# Interface edits in a nanobody designed against a Clan AA aspartic protease

The target was a Clan AA aspartic protease from unclassified Ignavibacteriota.

Target sequence: MQTIGRIEKVNLVDLGFLDLDSKIDSGASTSALHAQNIKKVKIDDKYYVIFRMLDKSHPSYEDNDIKLPLYKIKRVKSSNGFTQKRYSIQTRMKLGKKIYRIEFTLTDRKDMKYPILLGTKFLKKKFLIDVSNKFIISSQ

Starting nanobody, numbered sequentially along the chain: EVQLVESGGGLVQAGGSLRLSCVASGINLGVMSIAWYRQPPGNERDWVATINFSNQTYADSVKGRFTVSRDNAKNTLYLQMNSLEPEDTATYYCWDIAKRIWGQGTLVTVSS

The predicted pose of the binder on its target:
């Protein structure tokens, strides 16, 4: 198993967003991606999610909508105890030299310090987490 | 039905240039994210470049040598490859990110 730092830089290569900070979150099952204006639409009998990556406070923000197939609808319990419905998408993420297919739930959380959270569904059987260090894989 | 057809591959000497085309049908390239990938012989497909709306991003190995562009009137995506090296030898594919459709690929061989 490869060692991963508590923070890594990743590239969402299909979406064209490079060098995004990701928090490695062993307390979460499904990975999360910060986005705004998240809505489900139906086009030609298939469901898609339209969203805006990040928010205007982020240096990588672009004023462009992204449309991807809806992967799943997930119910997520918030820190306040309320259950929220979140849409997920699949995309490709480069971490170090490898490209991974990964599911992200889309979340509009202005208090997110990092644009990406990497959960256990992605991490398990691939990585050991070094909580004392950052940028172990992404500095190579 | 959505189809992507790549063309423009061939044999070229190191230092040379090629322009690949990806013609789309059943979609409008002007509003979609499309990527170029390549598969070197005996290896996995690797990312080359992405264009979404007006933004272009490149893998480090091709930055400064390759340029992705689109012609919305022809519904065609281009990959201009300059200063080609033997390591650029691969089958090059279009990838429609939203529809998750690959083209059939076009082979580029760079001889030393």
């Amino acid at each position: 198993m490869q060692t991963i730092g508590r923070i890594e830089k990743v590239n969402l290569v299909d979406l064209g967003f490079l060098d995004l900070d990701s928090k490695i979150d062993s307390g979460a099952s499904t990975s999360a991606l910060h986005a705004q204006n998240i809505k489900k639409v139906k086009i030609d009998d298939k469901y898609y999610v339209i969203f805006r990556m990040l928010d205007k406070s982020h240096p990588s923000y672009e004023d462009n909508d992204i449309k991807l197939p809806l992967y799943k609808i997930k119910r997520v319990k918030s820190s306040n105890g309320f259950t929220q419905k979140r849409y997920s998408i699949q995309t490709r993420m480069k971490l170090g030299k490898k490209i991974y297919r990964i599911e992200f739930t889309l979340t509009d959380r202005k208090d997110m310090k990092y644009p990406i959270l990497l959960g256990t569904k992605f991490l398990k059987k691939k990585f050991l987490i070094d909580v004392s260090n950052k940028f172990i894989i992404s500095s190579q | 039905e959505v189809q992507l057809v790549e063309s423009g591959g061939g044999l070229v000497q190191a230092g040379g240039s090629l322009r690949l085309s990806c013609v789309a049908s059943g979609i409008n390239l002007g509003v979609m994210s499309i990527a170029w990938y390549r598969q070197p012989p005996g290896n996995e497909r690797d990312w080359v470049a992405t264009i979404n709306f007006s933004n272009q991003t490149y893998a480090d190995s091709v930055k400064g040598r390759f340029t992705v562009s689109r012609d919305n009137a022809k519904n065609t995506l281009y990959l201009q490859m300059n200063s080609l090296e033997p390591e650029d030898t691969a089958t090059y594919y279009c990838w429609d990110i939203a529809k998750r459709i690959w083209g059939q690929g076009t082979l580029v061989t760079v001889s030393s």

All structures were computed, and the effect of each edit was inferred from a model's assessment of the interface rather than measured.

## 1. N55->Y and A98->Y

Combining the binder edits N55->Y in CDR2 and A98->Y in CDR3 sharply decreased predicted affinity, and the starting design remained the baseline. N55 had hydrogen-bonded to target E62, while A98 only grazed target Y48 and K67–P69. The candidate could not be placed reliably, so neither tyrosine could be singled out.

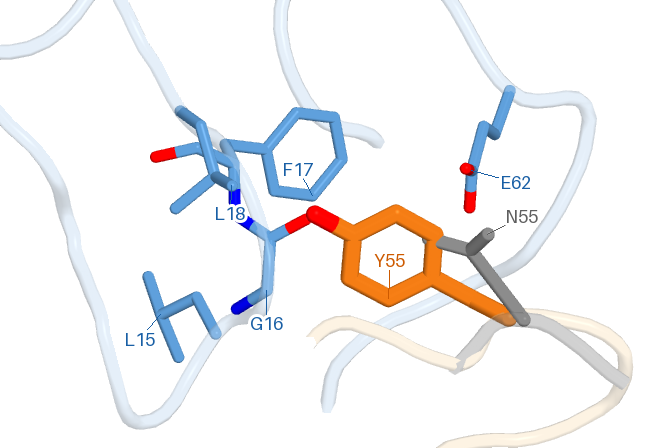
N55->Y overlaid on the baseline pose, with the old side chain in gray, the new one in orange and target L15, G16, F17, L18 and E62 in blue. In every panel, a dashed line is a polar contact in that particular model; the description keeps to bonds found in a majority of the models.

## 2. N52->I, F53->Y and N55->Y

The CDR2 edits N52->I, F53->Y and N55->Y caused a large decrease in predicted affinity and were discarded. No dependable complex was modelled. Isoleucine's side chain could not have replaced the hydrogen bond from N52 to the target L15 backbone, but changes beside target N64 and E62 may also have mattered.

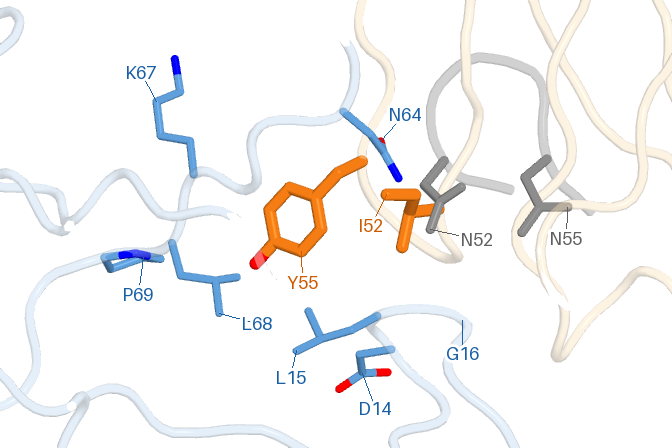
N52->I and N55->Y, shown with target D14, L15, G16, N64 and K67.

## 3. W95->K and I97->Y

With W95->K and I97->Y in CDR3, predicted affinity decreased steeply, and the baseline stood. W95 had hydrogen-bonded to target D14 and lain against target R92, while I97 also touched D14. The new pose was uncertain, but replacing a broad ring with a positive charge beside an arginine was plausibly unfavorable.

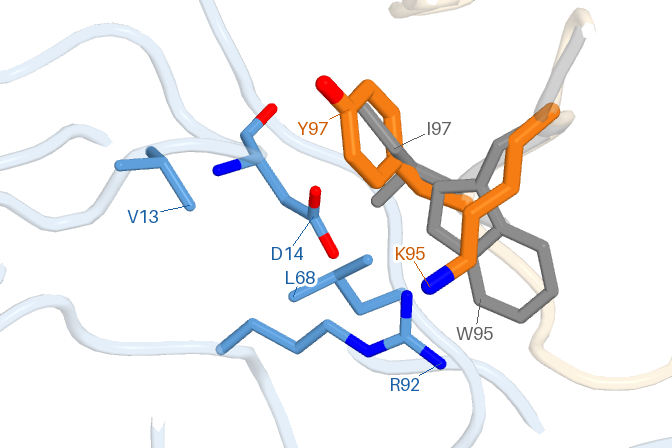
W95->K and I97->Y overlaid on the baseline pose near target V13, D14, L68 and R92.

## 4. A35->H

The CDR1 edit A35->H greatly decreased predicted affinity and was dropped. A35 had made only glancing contact with target D14, and the candidate had no reliable pose. The site may have left too little room for a ring.

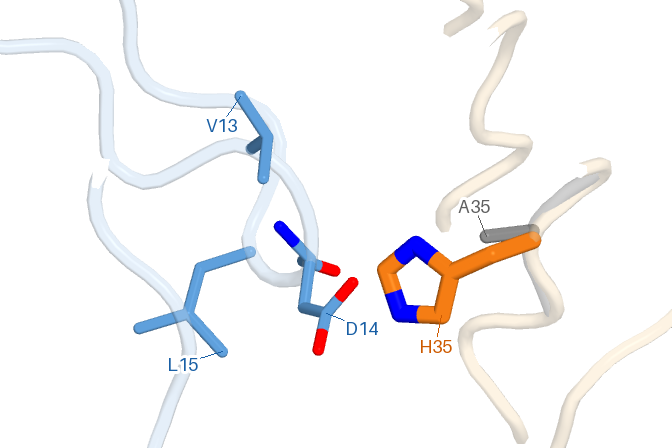
A35->H overlaid on the baseline pose beside target V13, D14 and L15.

## 5. N52->Y

N52->Y alone produced a large decrease in predicted affinity and was not kept. The asparagine had hydrogen-bonded to the target L15 backbone. A bulky, rigid tyrosine probably could not reproduce that geometry, although the modelled complex was too uncertain to show this.

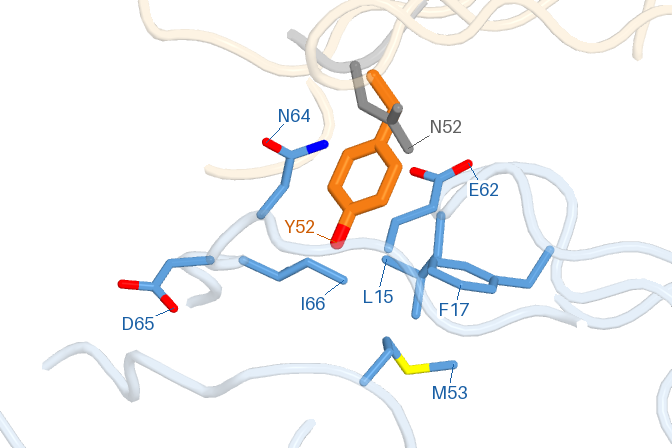
N52->Y overlaid on the baseline pose among target L15, F17, E62, N64 and I66.

## 6. N55->K

N55->K increased predicted affinity, and this candidate became the baseline. Where asparagine had hydrogen-bonded to target E62, lysine formed a salt bridge while still resting against it, and also hydrogen-bonded to the target G16 backbone. A long, positive side chain appeared to suit this acidic loop residue.

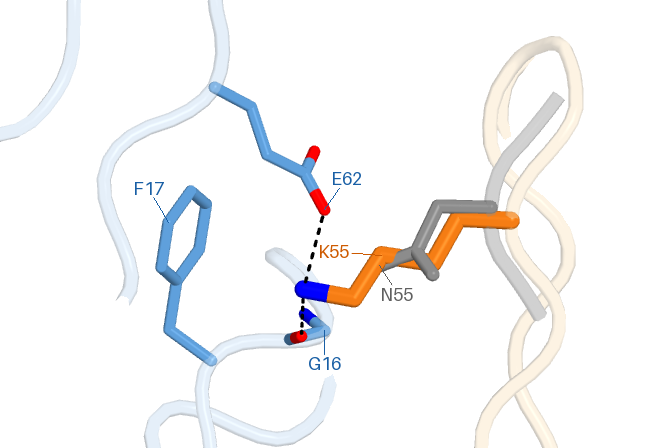
N55->K with target G16, F17 and E62.

## 7. S33->I and N52->R

After S33->I in CDR1 and N52->R in CDR2, predicted affinity increased, and both edits joined the baseline. S33 had lacked a stable contact, whereas I33 settled against the hydrophobic target residues L15 and I66.

R52 kept the hydrogen bond to the target L15 backbone and also bonded to that of G16. It lay along target F17 and formed a salt bridge with target E62. Binder K55 lost its own G16 bond and E62 bridge, suggesting that arginine had taken over its role. The gain could not be divided between the edits.

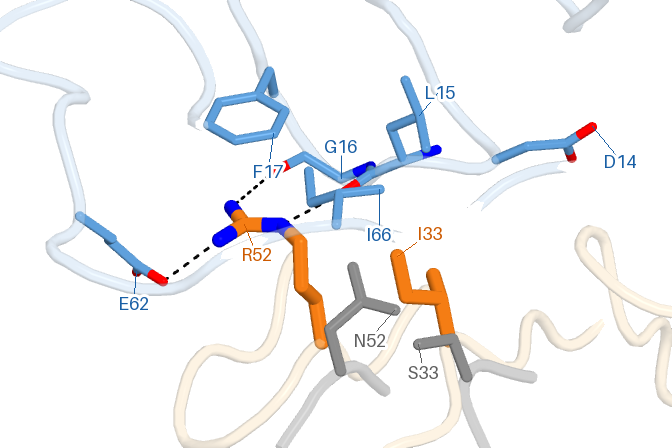
S33->I and N52->R with target L15, G16, F17, E62 and I66.

## 8. A98->N

A98->N left predicted affinity essentially unchanged, so the baseline kept alanine. Asparagine added a hydrogen bond to the target K67 backbone, and binder F53 gained contact with target E62. Losses may have offset these gains: binder D46 lost its salt bridge with target K94, and binder I97 its contact with target T91.

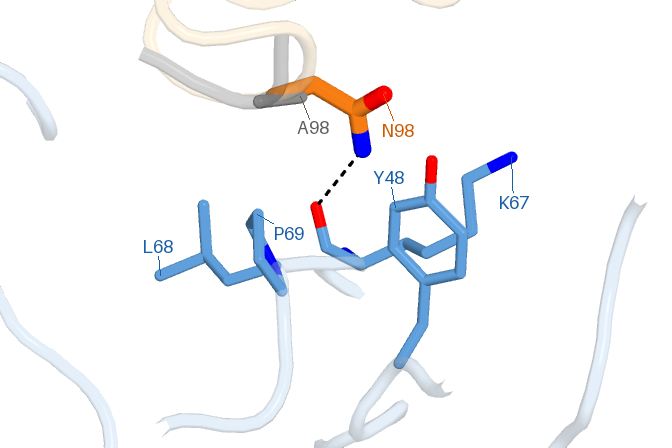
A98->N with target Y48, K67, L68 and P69.

## 9. R100->G

The CDR3 edit R100->G decreased predicted affinity and was set aside. In this baseline R100 only brushed target P69 and Q90, and glycine made no lasting contact. The bridge from binder D46 to target K94 disappeared, but it had also done so in candidate 8 without a net penalty. The contacts therefore explained little, and glycine may instead have loosened the loop.

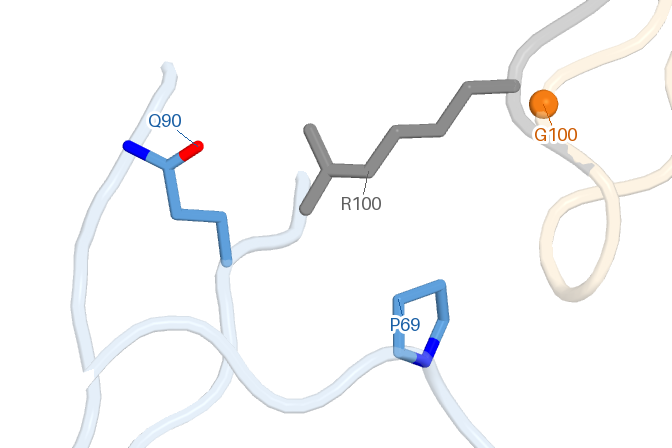
R100->G with target P69 and Q90.

## 10. T50->V and I97->L

Pairing T50->V in CDR2 with I97->L led to a decrease in predicted affinity, and neither was retained. Valine, similar to threonine in size but lacking its hydroxyl, lost the hydrogen bond to the target V13 backbone. L97 still touched target D14, L15 and L68, but no longer T91. Binder I33 also lost its hydrophobic contacts, and new contacts elsewhere in CDR2 apparently did not compensate.

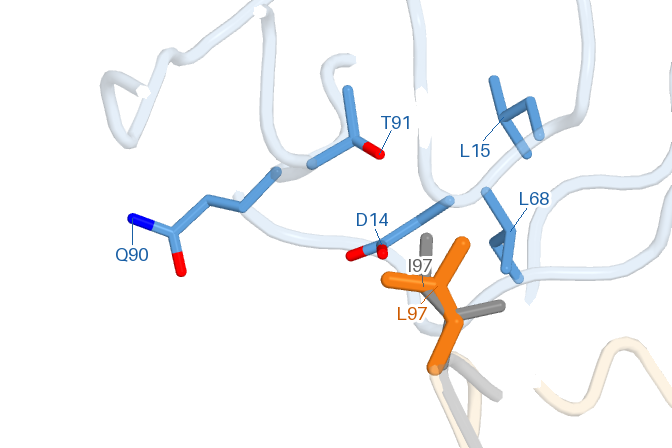
I97->L with target D14, L15, L68, Q90 and T91.

## 11. T50->Q, W95->Y and K99->V

Together, T50->Q, W95->Y and K99->V decreased predicted affinity substantially, leaving the baseline in place. No credible pose emerged. K99 had scarcely reached target Y48, so disturbed hydrogen bonds from T50 to target V13 and from W95 to target D14 seemed likelier causes, though neither was isolated.

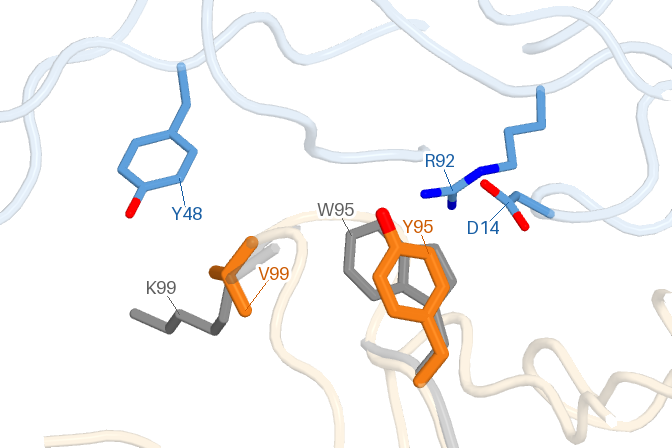
W95->Y and K99->V overlaid on the baseline pose near target D14, Y48 and R92.

## 12. K55->H, W95->Q and I97->Y

The candidate with K55->H, W95->Q and I97->Y showed a large decrease in predicted affinity and was discarded. H55 still touched target E62, and Y97 exchanged contact with target L15 for a hydrogen bond to the target Q90 backbone. Q95 hydrogen-bonded to target R92, but lacked tryptophan's packing there and its bond to target D14. The new polar contacts may have been poor substitutes for the indole ring.

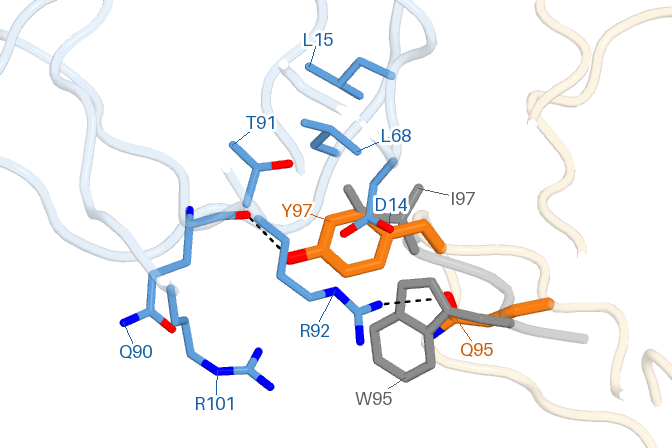
W95->Q and I97->Y with target D14, L15, L68, Q90, T91 and R92.

## 13. T57->F, I97->T and A98->N

With T57->F, I97->T and A98->N, predicted affinity increased, and all three entered the baseline. In CDR2, F57 covered target G16 and L18 as threonine had, but with a larger nonpolar side chain. T97 traded contacts with target L15, L68 and T91 for a hydrogen bond to the target D14 backbone, and N98 again bonded to the target K67 backbone.

Nearby, binder Y37 gained a hydrogen bond to target R92, and binder W95 gained packing against target D14. Since A98->N alone had been neutral, the improvement probably required at least one of the other edits.

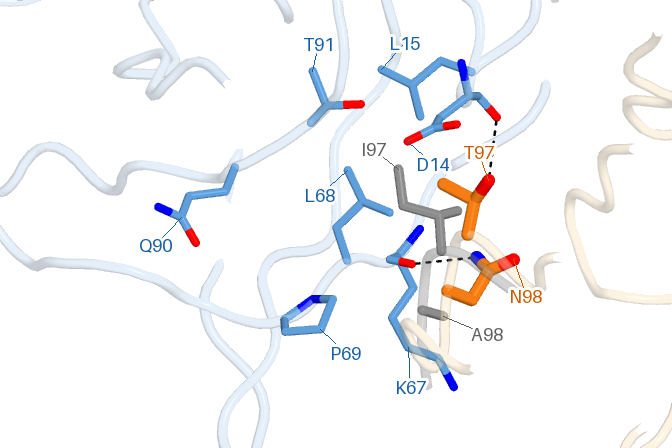
I97->T and A98->N with target D14, L15, K67, L68 and T91.

## 14. T50->W

T50->W sharply decreased predicted affinity and was rejected. Threonine had hydrogen-bonded to the target V13 backbone and sat against target G16. Tryptophan was probably too large for a site so near the target's main chain, though no trustworthy pose was available to confirm it.

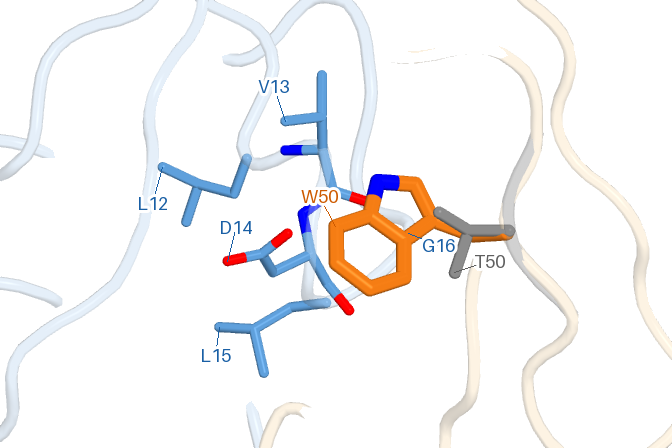
T50->W overlaid on the baseline pose along target L12–G16.

## 15. R52->L, S54->N and R100->K

R52->L, S54->N and R100->K brought a steep decrease in predicted affinity, and the baseline was unchanged. L52 merely grazed target L15, forfeiting arginine's backbone hydrogen bonds and its salt bridge with target E62. Binder position 54 made no stable contact before or after. R100, which in this baseline lay against target P69 and bonded to the Q90 backbone, gave way to a lysine that hardly reached either. Both arginine losses could have contributed.

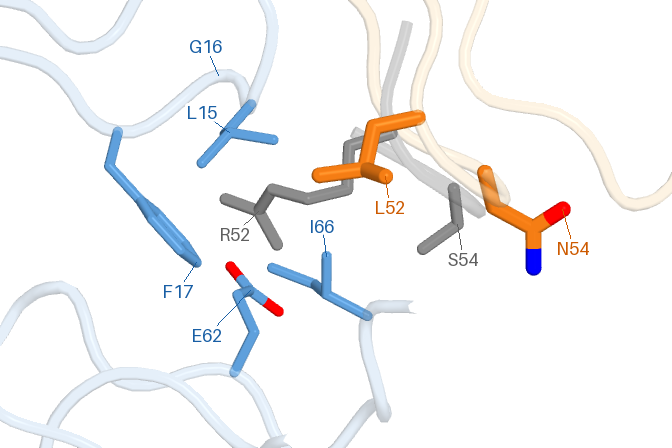
R52->L and S54->N with target L15, G16, F17, E62 and I66.

## 16. T50->L, N98->T and R100->V

When T50->L, N98->T and R100->V were combined, predicted affinity decreased greatly, and none was carried forward. The replaced residues had hydrogen-bonded to the target backbone at V13, K67 and Q90, respectively, and those bonds all vanished. L50 lay against target D14–G16 and T98 against target K67, suggesting that packing alone did not replace the polar contacts.

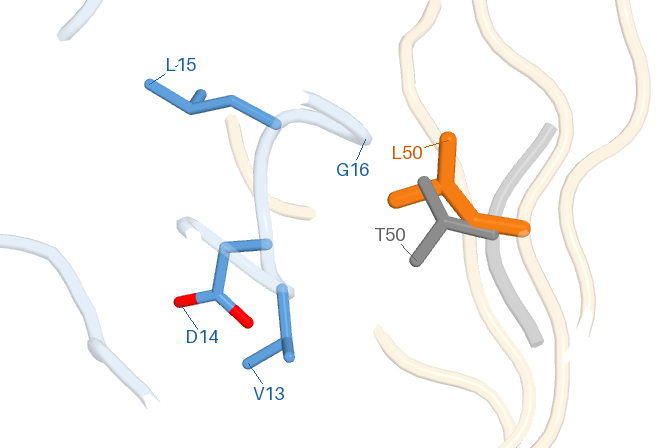
T50->L with target V13, D14, L15 and G16.

## 17. R52->M

R52->M gave a large decrease in predicted affinity, and arginine was retained. Methionine still touched target F17 and E62, but formed neither the salt bridge nor the hydrogen bonds to the target L15 and G16 backbone. Binder I33 and T50 also lost some packing. This single edit suggested that arginine's charged, hydrogen-bonding tip mattered beyond the packing of a long side chain.

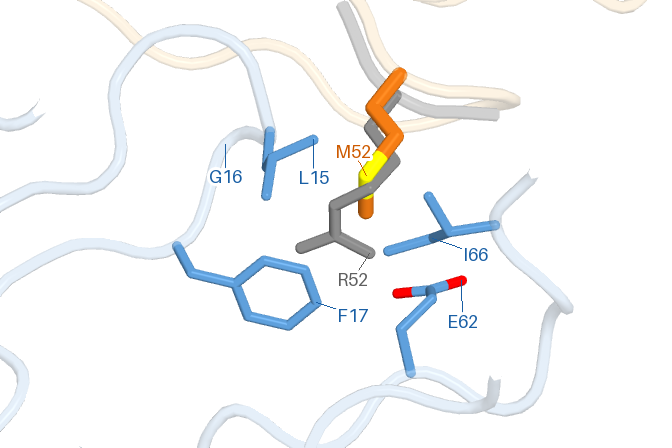
R52->M with target L15, G16, F17, E62 and I66.

## Final design

Candidate 13 was the best overall, with predicted affinity far above that of the starting design. It carried S33->I, N52->R, N55->K, T57->F, I97->T and A98->N.

Final sequence: EVQLVESGGGLVQAGGSLRLSCVASGINLGVMIIAWYRQPPGNERDWVATIRFSKQFYADSVKGRFTVSRDNAKNTLYLQMNSLEPEDTATYYCWDTNKRIWGQGTLVTVSS

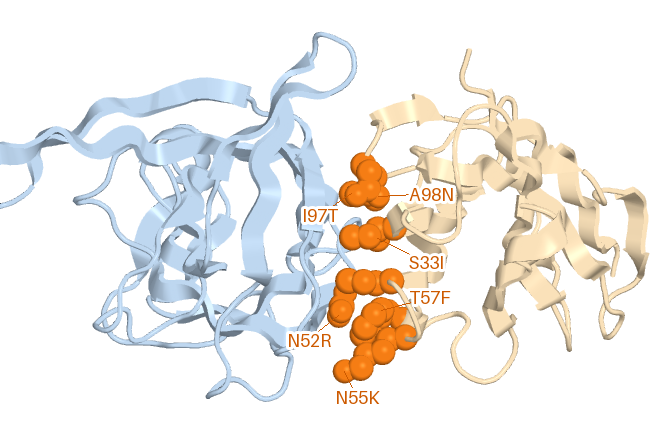
The final complex, with the target in pale blue, the binder in pale orange and side chains that differ from the start as orange spheres.

## What this target wants from a binder

The predictions favored a binder that hydrogen-bonded along the target V13–G16 backbone and offered positive charge to target E62. Arginine at binder position 52 did both, and lysine was preferred to asparagine at 55, at least before R52 was present. Position 50 favored small, polar threonine. Binder W95 and framework Y37 engaged target D14 and R92, with further framework contacts from D46, W47 and W102.

Around this core, the favored design placed nonpolar I33 against target L15 and I66, and F57 against target G16 and L18. Polar T97, N98 and R100 bonded to the target backbone at D14, K67 and Q90. The edits at 33, 57, 97 and 98 improved the prediction only in combinations.

Single edits argued against histidine at binder position 35, tryptophan at 50, tyrosine or methionine at 52, and glycine at 100. Less certainly, because other edits accompanied them, the predictions also disfavored replacing W95, putting valine, leucine or glutamine at 50, and placing tyrosine at 55, 97 or 98.